The binder covers a surface of a teleost fish AP complex sigma subunit where a helix presents hydrophobic side chains among acidic ones, beside a polar stretch of strand and loop.

Target sequence: MIKFLLMVNKQGQTRLSKYYEAVDLGKRAALEADVVRGCLARRKEECSFVEYKDYKLVYRQYAALFIVVGVTENENELSIYELVHNFVEVLDKYFSRVSELDIMFNLDKVHIILDEMILNGHIVETNKNRILAPLLALDKMTES

The binder is a nanobody (VHH) of 112 residues, starting from this sequence: EVQLVESGGGLVQAGGSLRLSCVASGIDISYNYLAWYRQPPGNERDWVATILNDETKYADSVKGRFTVSRDNAKNTLYLQMNSLEPEDTATYYCWDKDAKIWGQGTLVTVSS

Computed backbone of the complex, before any changes:
Amino acid sequence: MIKFLLMVNKQGQTRLSKYYEAVDLGKRAALEADVVRGCLARRKEECSFVEYKDYKLVYRQYAALFIVVGVTENENELSIYELVHNFVEVLDKYFSRVSELDIMFNLDKVHIILDEMILNGHIVETNKNRILAPLLALDKMTES
Amino acid sequence: EVQLVESGGGLVQAGGSLRLSCVASGIDISYNYLAWYRQPPGNERDWVATILNDETKYADSVKGRFTVSRDNAKNTLYLQMNSLEPEDTATYYCWDKDAKIWGQGTLVTVSS
């Protein structure tokens, strides 16, 4: 089960967070700081799978951004690793090479994409065209 | 003490140019989400331009006329305003979204 997904920059600033279980708002900052320390300090050659408390962390770096996914012990890390790659490919398809500013300026659209891919902590869609279809339909409605 | 201080506002004729500055103290703005907003007399505060890292975005009403930039060595955000129109008359504010602070504003008046 996926518990959370974070997008953080190289300075450790959280640009997007999605929690699939309730985490108290006061505890989110400490969790995010710990995850950042555990993932961003690692060398490029090191394994992208990290243990943190009761979570397994799967992370990938894409240019200036890190994507970190916290999952339960019984979750398949390789499936999550591919999910993260697929998510960035979907973002790149929509934004034509996504930037940190694109994320910050379009958080609502990024959350729409995530909600098509992950439901209640489970991967529910991997096809990029299907993932983007609802967002593209919304864009067409706001143009008219 | 953490603050943003705008300067460079004033009276300018239509078609003229001004450069606004926003000097930050007590924080490093180099990697922060920074924006310019403006509040025309009697109206709400409107977004003008944003910079994050080397990426910029502009409101349609100012695109091609205004340029946002940052000098990290001086810890300063800039707004270069060209081809000014009377509709650009407003108090201009800088905003640091990551630090959650506003400047006090600088008044720009564009005469016809």

Residues are numbered sequentially along each chain, not by an antibody scheme. Every structure here is computed, and every statement about binding is a prediction from a modeled interface, not a measurement.

In the starting design, binder residues Y33, W47, L52, E55, K57 and K97 share the target's hydrophobic patch of L101, M104 and F105. Around it, binder K57 and D98 form salt bridges with target D102 and R15, respectively, while binder N32 and N53 hydrogen-bond to target Q13 and E100. Binder Y31 rests against target Q11 and makes a backbone hydrogen bond with R15. Each variant is made from the best design so far, called the parent.

## Variant 1: Y33D

The Y33D variant's affinity for the target is estimated to be far lower than the parent's. In the parent, Y33 of CDR1 lays its ring against target L101 and M104. Aspartate is much shorter, and its charge is costly to bury against nonpolar side chains, which probably explains the loss. The variant cannot be placed reliably on the target, so its own contacts are unknown. Y33 stays.

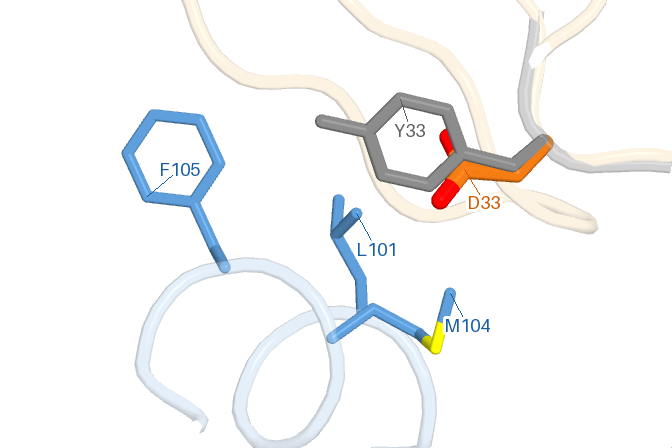
Y33D laid onto the parent's pose, with the old side chain in gray, the new one in orange and target L101, M104 and F105 in blue. These views use one predicted model apiece and draw its polar contacts as dashes; only those that persist from model to model count as bonds in the text.

## Variant 2: L52N

When L52N is modeled, the complex is strongly destabilized. Binder L52, in CDR2, nestles against target E100, L101 and M104. Asparagine is close to leucine in size but ends in a polar amide, which needs hydrogen-bond partners once it leaves water. No dependable binding geometry emerges, and the likely cause is lost hydrophobic contact. The parent is kept.

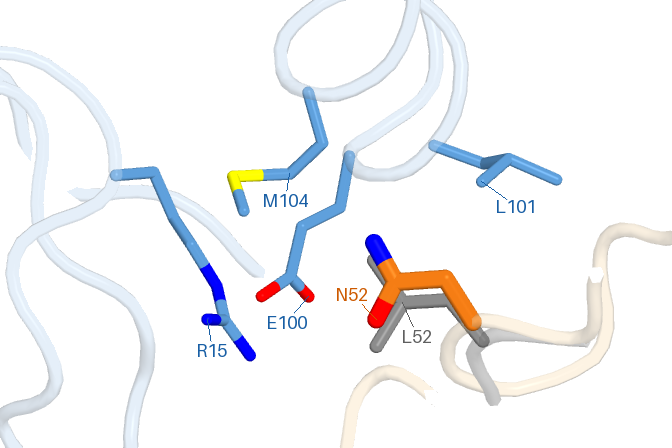
L52N superimposed on the parent's pose, near target E100, L101 and M104.

## Variant 3: L52T

Next to the parent, the L52T variant is predicted to bind much worse. Threonine is shorter than leucine, carries a hydroxyl and branches right beside the backbone. It plausibly cannot span target E100, L101 and M104 as leucine does, although the modeled complex is too uncertain to show this. The substitution is dropped.

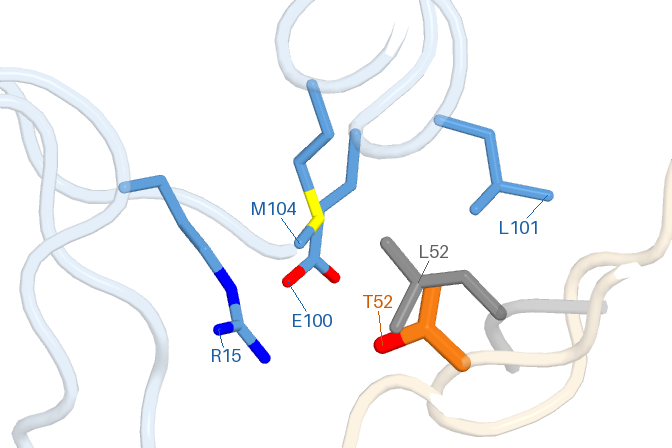
L52T with target R15, E100, L101 and M104.

## Variant 4: K57D

Swapping in K57D is expected to leave the nanobody a far weaker binder. K57 of CDR2 does two jobs in the parent: its long side chain lies along target L101 and F105, and its positive tip pairs with target D102. Aspartate lacks that reach and would bring a negative charge toward D102. Either change could account for the result, and without a trustworthy structure they cannot be separated. K57 is retained.

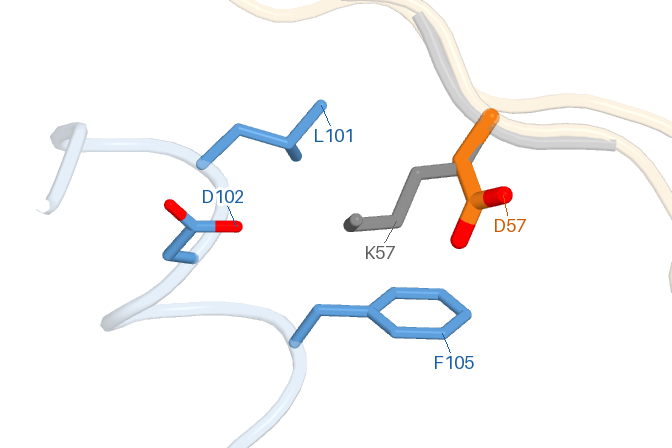
K57D laid onto the parent's pose, beside target L101, D102 and F105.

## Variant 5: D98E

D98E is probably indistinguishable from the parent in predicted binding. Binder D98, in CDR3, forms a salt bridge with target R15, and glutamate preserves it. Arginine is long and flexible, which may let the pair absorb an extra methylene group. Elsewhere, binder E55 goes from simply touching target S99 to hydrogen-bonding with it. With no clear gain, the parent keeps D98.

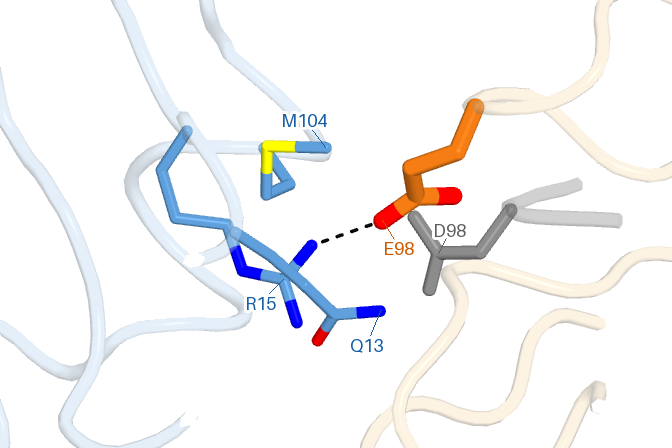
D98E with target Q13, R15 and M104.

## Variant 6: L52V

The affinity of L52V is estimated to fall far below the parent's. Valine is hydrophobic like leucine but one carbon shorter, and the variant finds no convincing position on the target. This suggests that nonpolar character alone is insufficient at binder position 52, and that reaching target E100, L101 and M104 also matters. The parent is unchanged.

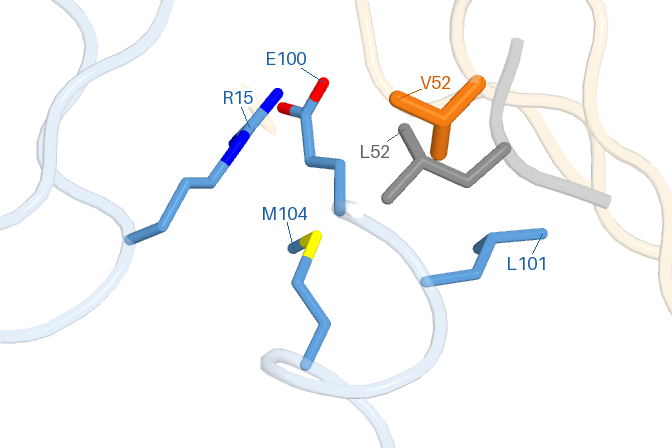
L52V beside target E100, L101 and M104.

## Variant 7: L52F

Modeling L52F gives a greatly destabilized complex. Phenylalanine is both hydrophobic and long enough, but its broad, rigid ring may not fit where leucine's forked tip meets target E100, L101 and M104. Crowding is only an inference, since the variant's placement is unreliable. Leucine stays.

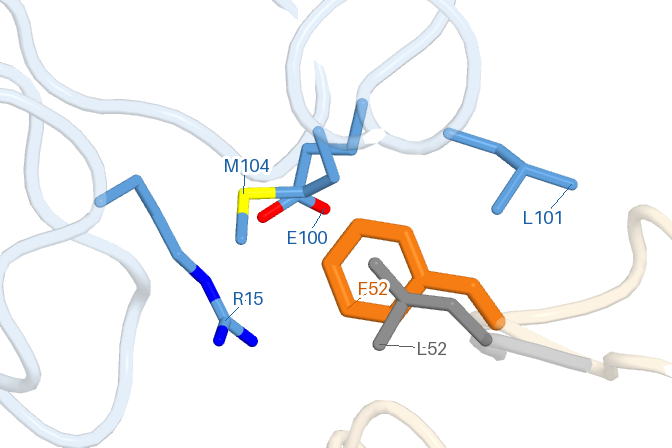
L52F with target R15, E100, L101 and M104.

## Variant 8: E55Y

Compared with the parent, E55Y is predicted to bind far worse. Binder E55, in CDR2, sits against target S99 and L101. An aromatic ring might seem a good neighbor for a leucine, but tyrosine also adds bulk and removes a charge. No credible complex is obtained, and the parent's contacts do not reveal which change matters. E55 is kept.

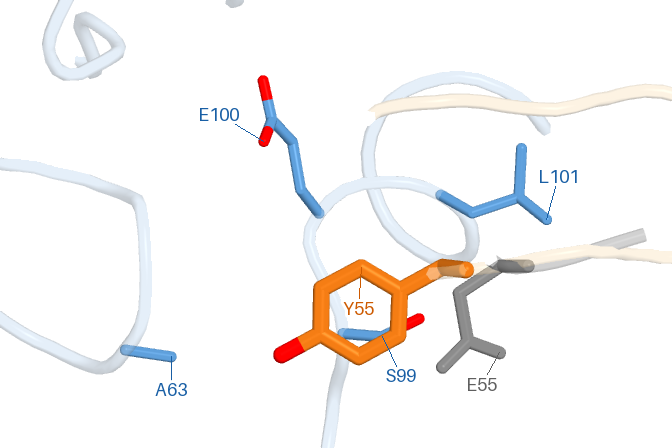
E55Y near target A63, S99, E100 and L101.

## Variant 9: Y33F

Introducing Y33F is expected to leave the nanobody an about equally good binder. Phenylalanine keeps the ring's contacts with target L101 and M104 and also reaches F105, while binder L52 loses its contact with target M104. Read alongside Y33D, this suggests that the ring does the work at position 33 and the hydroxyl is dispensable. The parent keeps its tyrosine.

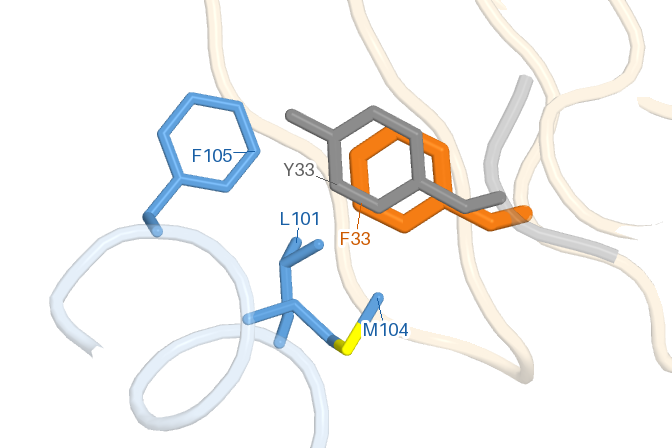
Y33F with target L101, M104 and F105.

## Variant 10: N32D

N32D is predicted to bind more tightly than the parent. Binder N32, in CDR1, hydrogen-bonds to target Q13, and D32 does the same, so the contacts alone do not explain the gain. One possibility is that a charged carboxylate accepts a stronger hydrogen bond from glutamine than a neutral amide of nearly the same shape does. N32D is carried forward, and this variant becomes the parent.

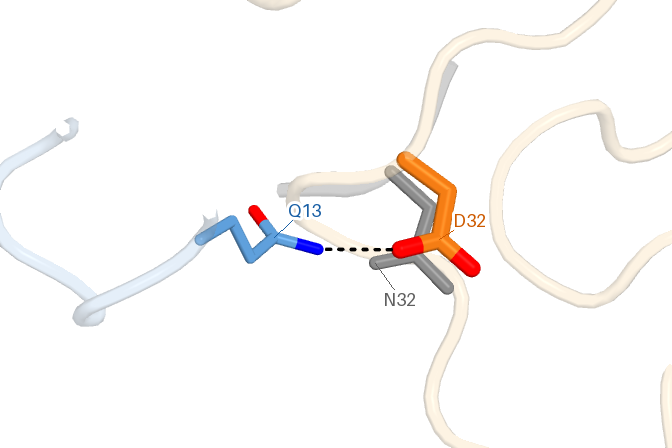
N32D beside target Q13.

## Variant 11: L52F on the N32D parent

With L52F added, affinity is estimated to be far lower than that of the N32D parent. Leucine still touches target E100, L101 and M104 in this parent, and phenylalanine again leaves the complex poorly defined. The change in CDR1 apparently does not help CDR2 accommodate a ring. L52F is discarded.

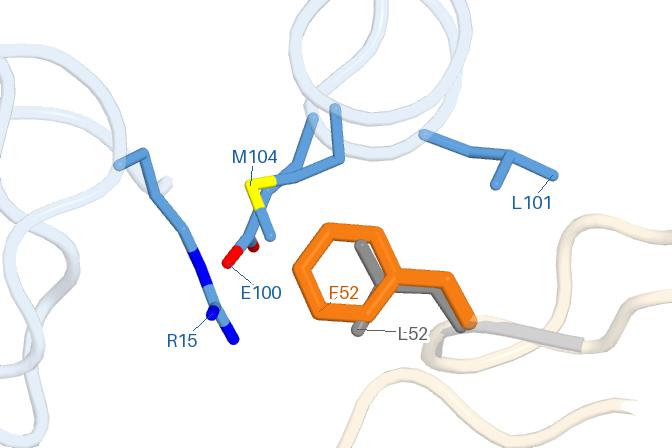
L52F laid onto the N32D parent's pose, near target E100, L101 and M104.

## Variant 12: N53K

When N53K is modeled, the complex is stabilized. Binder N53, in CDR2, offers target E100 a neutral hydrogen bond. Lysine replaces this with a salt bridge and also hydrogen-bonds to target Q11. Its charge and length probably both help, letting one side chain link the target's helix to the neighboring loop. N53K is carried forward, so the parent is now N32D/N53K.

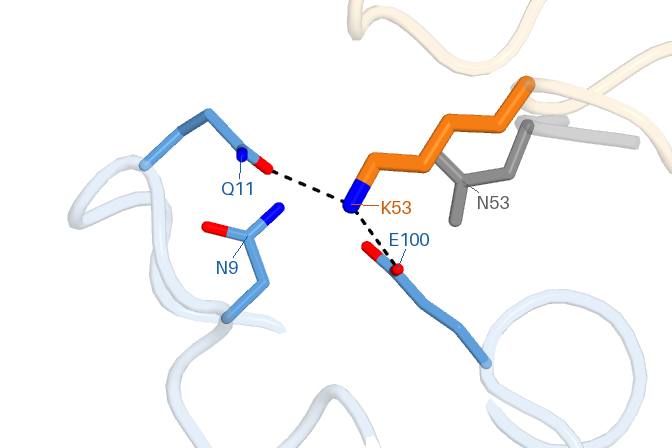
N53K with target N9, Q11 and E100.

## Variant 13: L52I

Set against the N32D/N53K parent, L52I is predicted to bind much worse. Isoleucine has the same atoms as leucine but branches one carbon closer to the backbone. With size and hydrophobicity nearly unchanged, the result points to shape, either in the fit against target E100, L101 and M104 or in the conformation of CDR2. The variant's structure is too uncertain to say which, and L52 stays.

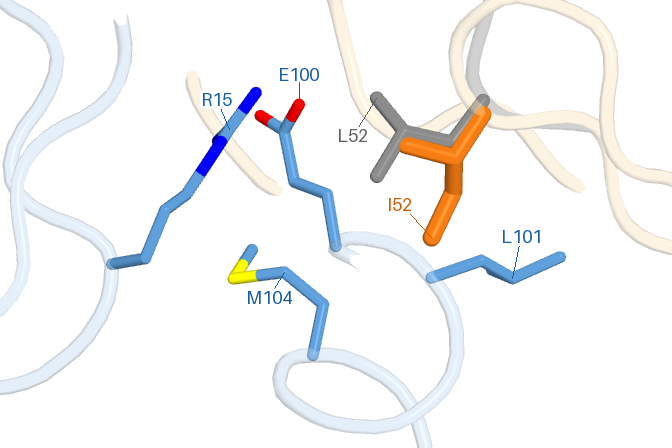
L52I superimposed on the parent's pose, beside target E100, L101 and M104.

## Variant 14: L52H

Swapping in L52H is expected to make the nanobody a far weaker binder. Histidine puts a flat, polar ring where leucine meets target E100, L101 and M104. It may combine the drawbacks suspected for asparagine and phenylalanine, though there is no reliable bound arrangement to inspect. The parent is retained.

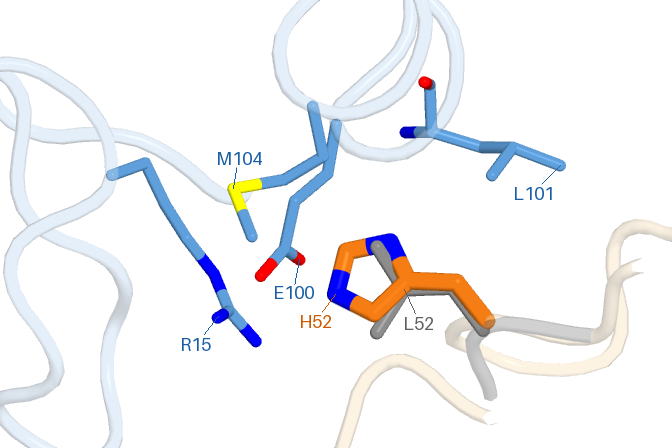
L52H laid onto the parent's pose, with target R15, E100, L101 and M104.

## Variant 15: E55V

E55V is predicted to bind far more loosely than the parent. In this parent, binder E55 hydrogen-bonds to target S99 and leans on L101. Valine's short, nonpolar side chain cannot make that bond, and the variant cannot be positioned with confidence. Since tyrosine also fares poorly here, glutamate's charge or flexible reach may be what counts. E55V is not carried forward.

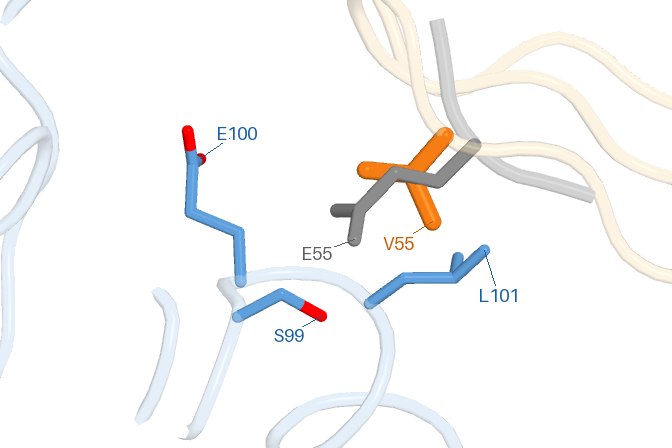
E55V with target S99, E100 and L101.

## The resulting design

The best design overall is N32D/N53K: EVQLVESGGGLVQAGGSLRLSCVASGIDISYDYLAWYRQPPGNERDWVATILKDETKYADSVKGRFTVSRDNAKNTLYLQMNSLEPEDTATYYCWDKDAKIWGQGTLVTVSS

It is predicted to bind far better than the starting design, although confidence in its modeled interface is only moderate.

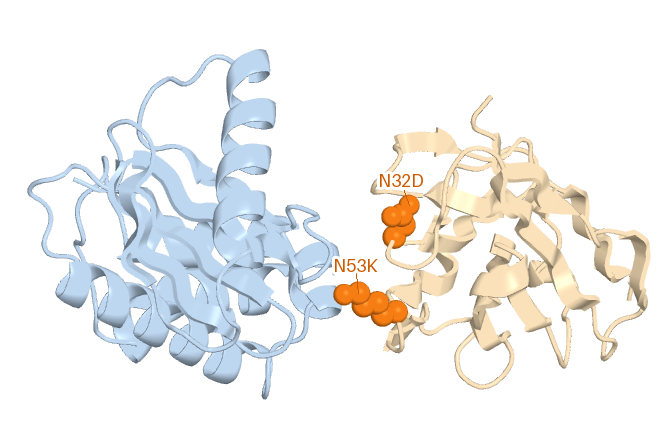
The whole final complex, with the target in pale blue, the binder in pale orange and the side chains from N32D/N53K as orange spheres.

The predictions favor a binder that covers target L101, M104 and F105 with closely fitting side chains. Binder position 52 calls for leucine, which is strongly preferred to asparagine, threonine, valine, phenylalanine, histidine and even isoleucine. Position 33 suits an aromatic ring, either tyrosine or phenylalanine. Position 57 suits lysine, which lies across the patch and pairs with target D102. Binder W47 and K97 also touch the patch, and Y31 meets target Q11 and R15, but their preferences are untested.

Around the patch, the predictions favor charged binder residues matched to polar partners: aspartate at 32 for target Q13, lysine at 53 for target E100 and Q11, glutamate at 55 for target S99, and either acidic residue at 98 for target R15. They argue against aspartate at 33 or 57, tyrosine or valine at 55, and the assumption that a seemingly conservative substitution at 52 is harmless.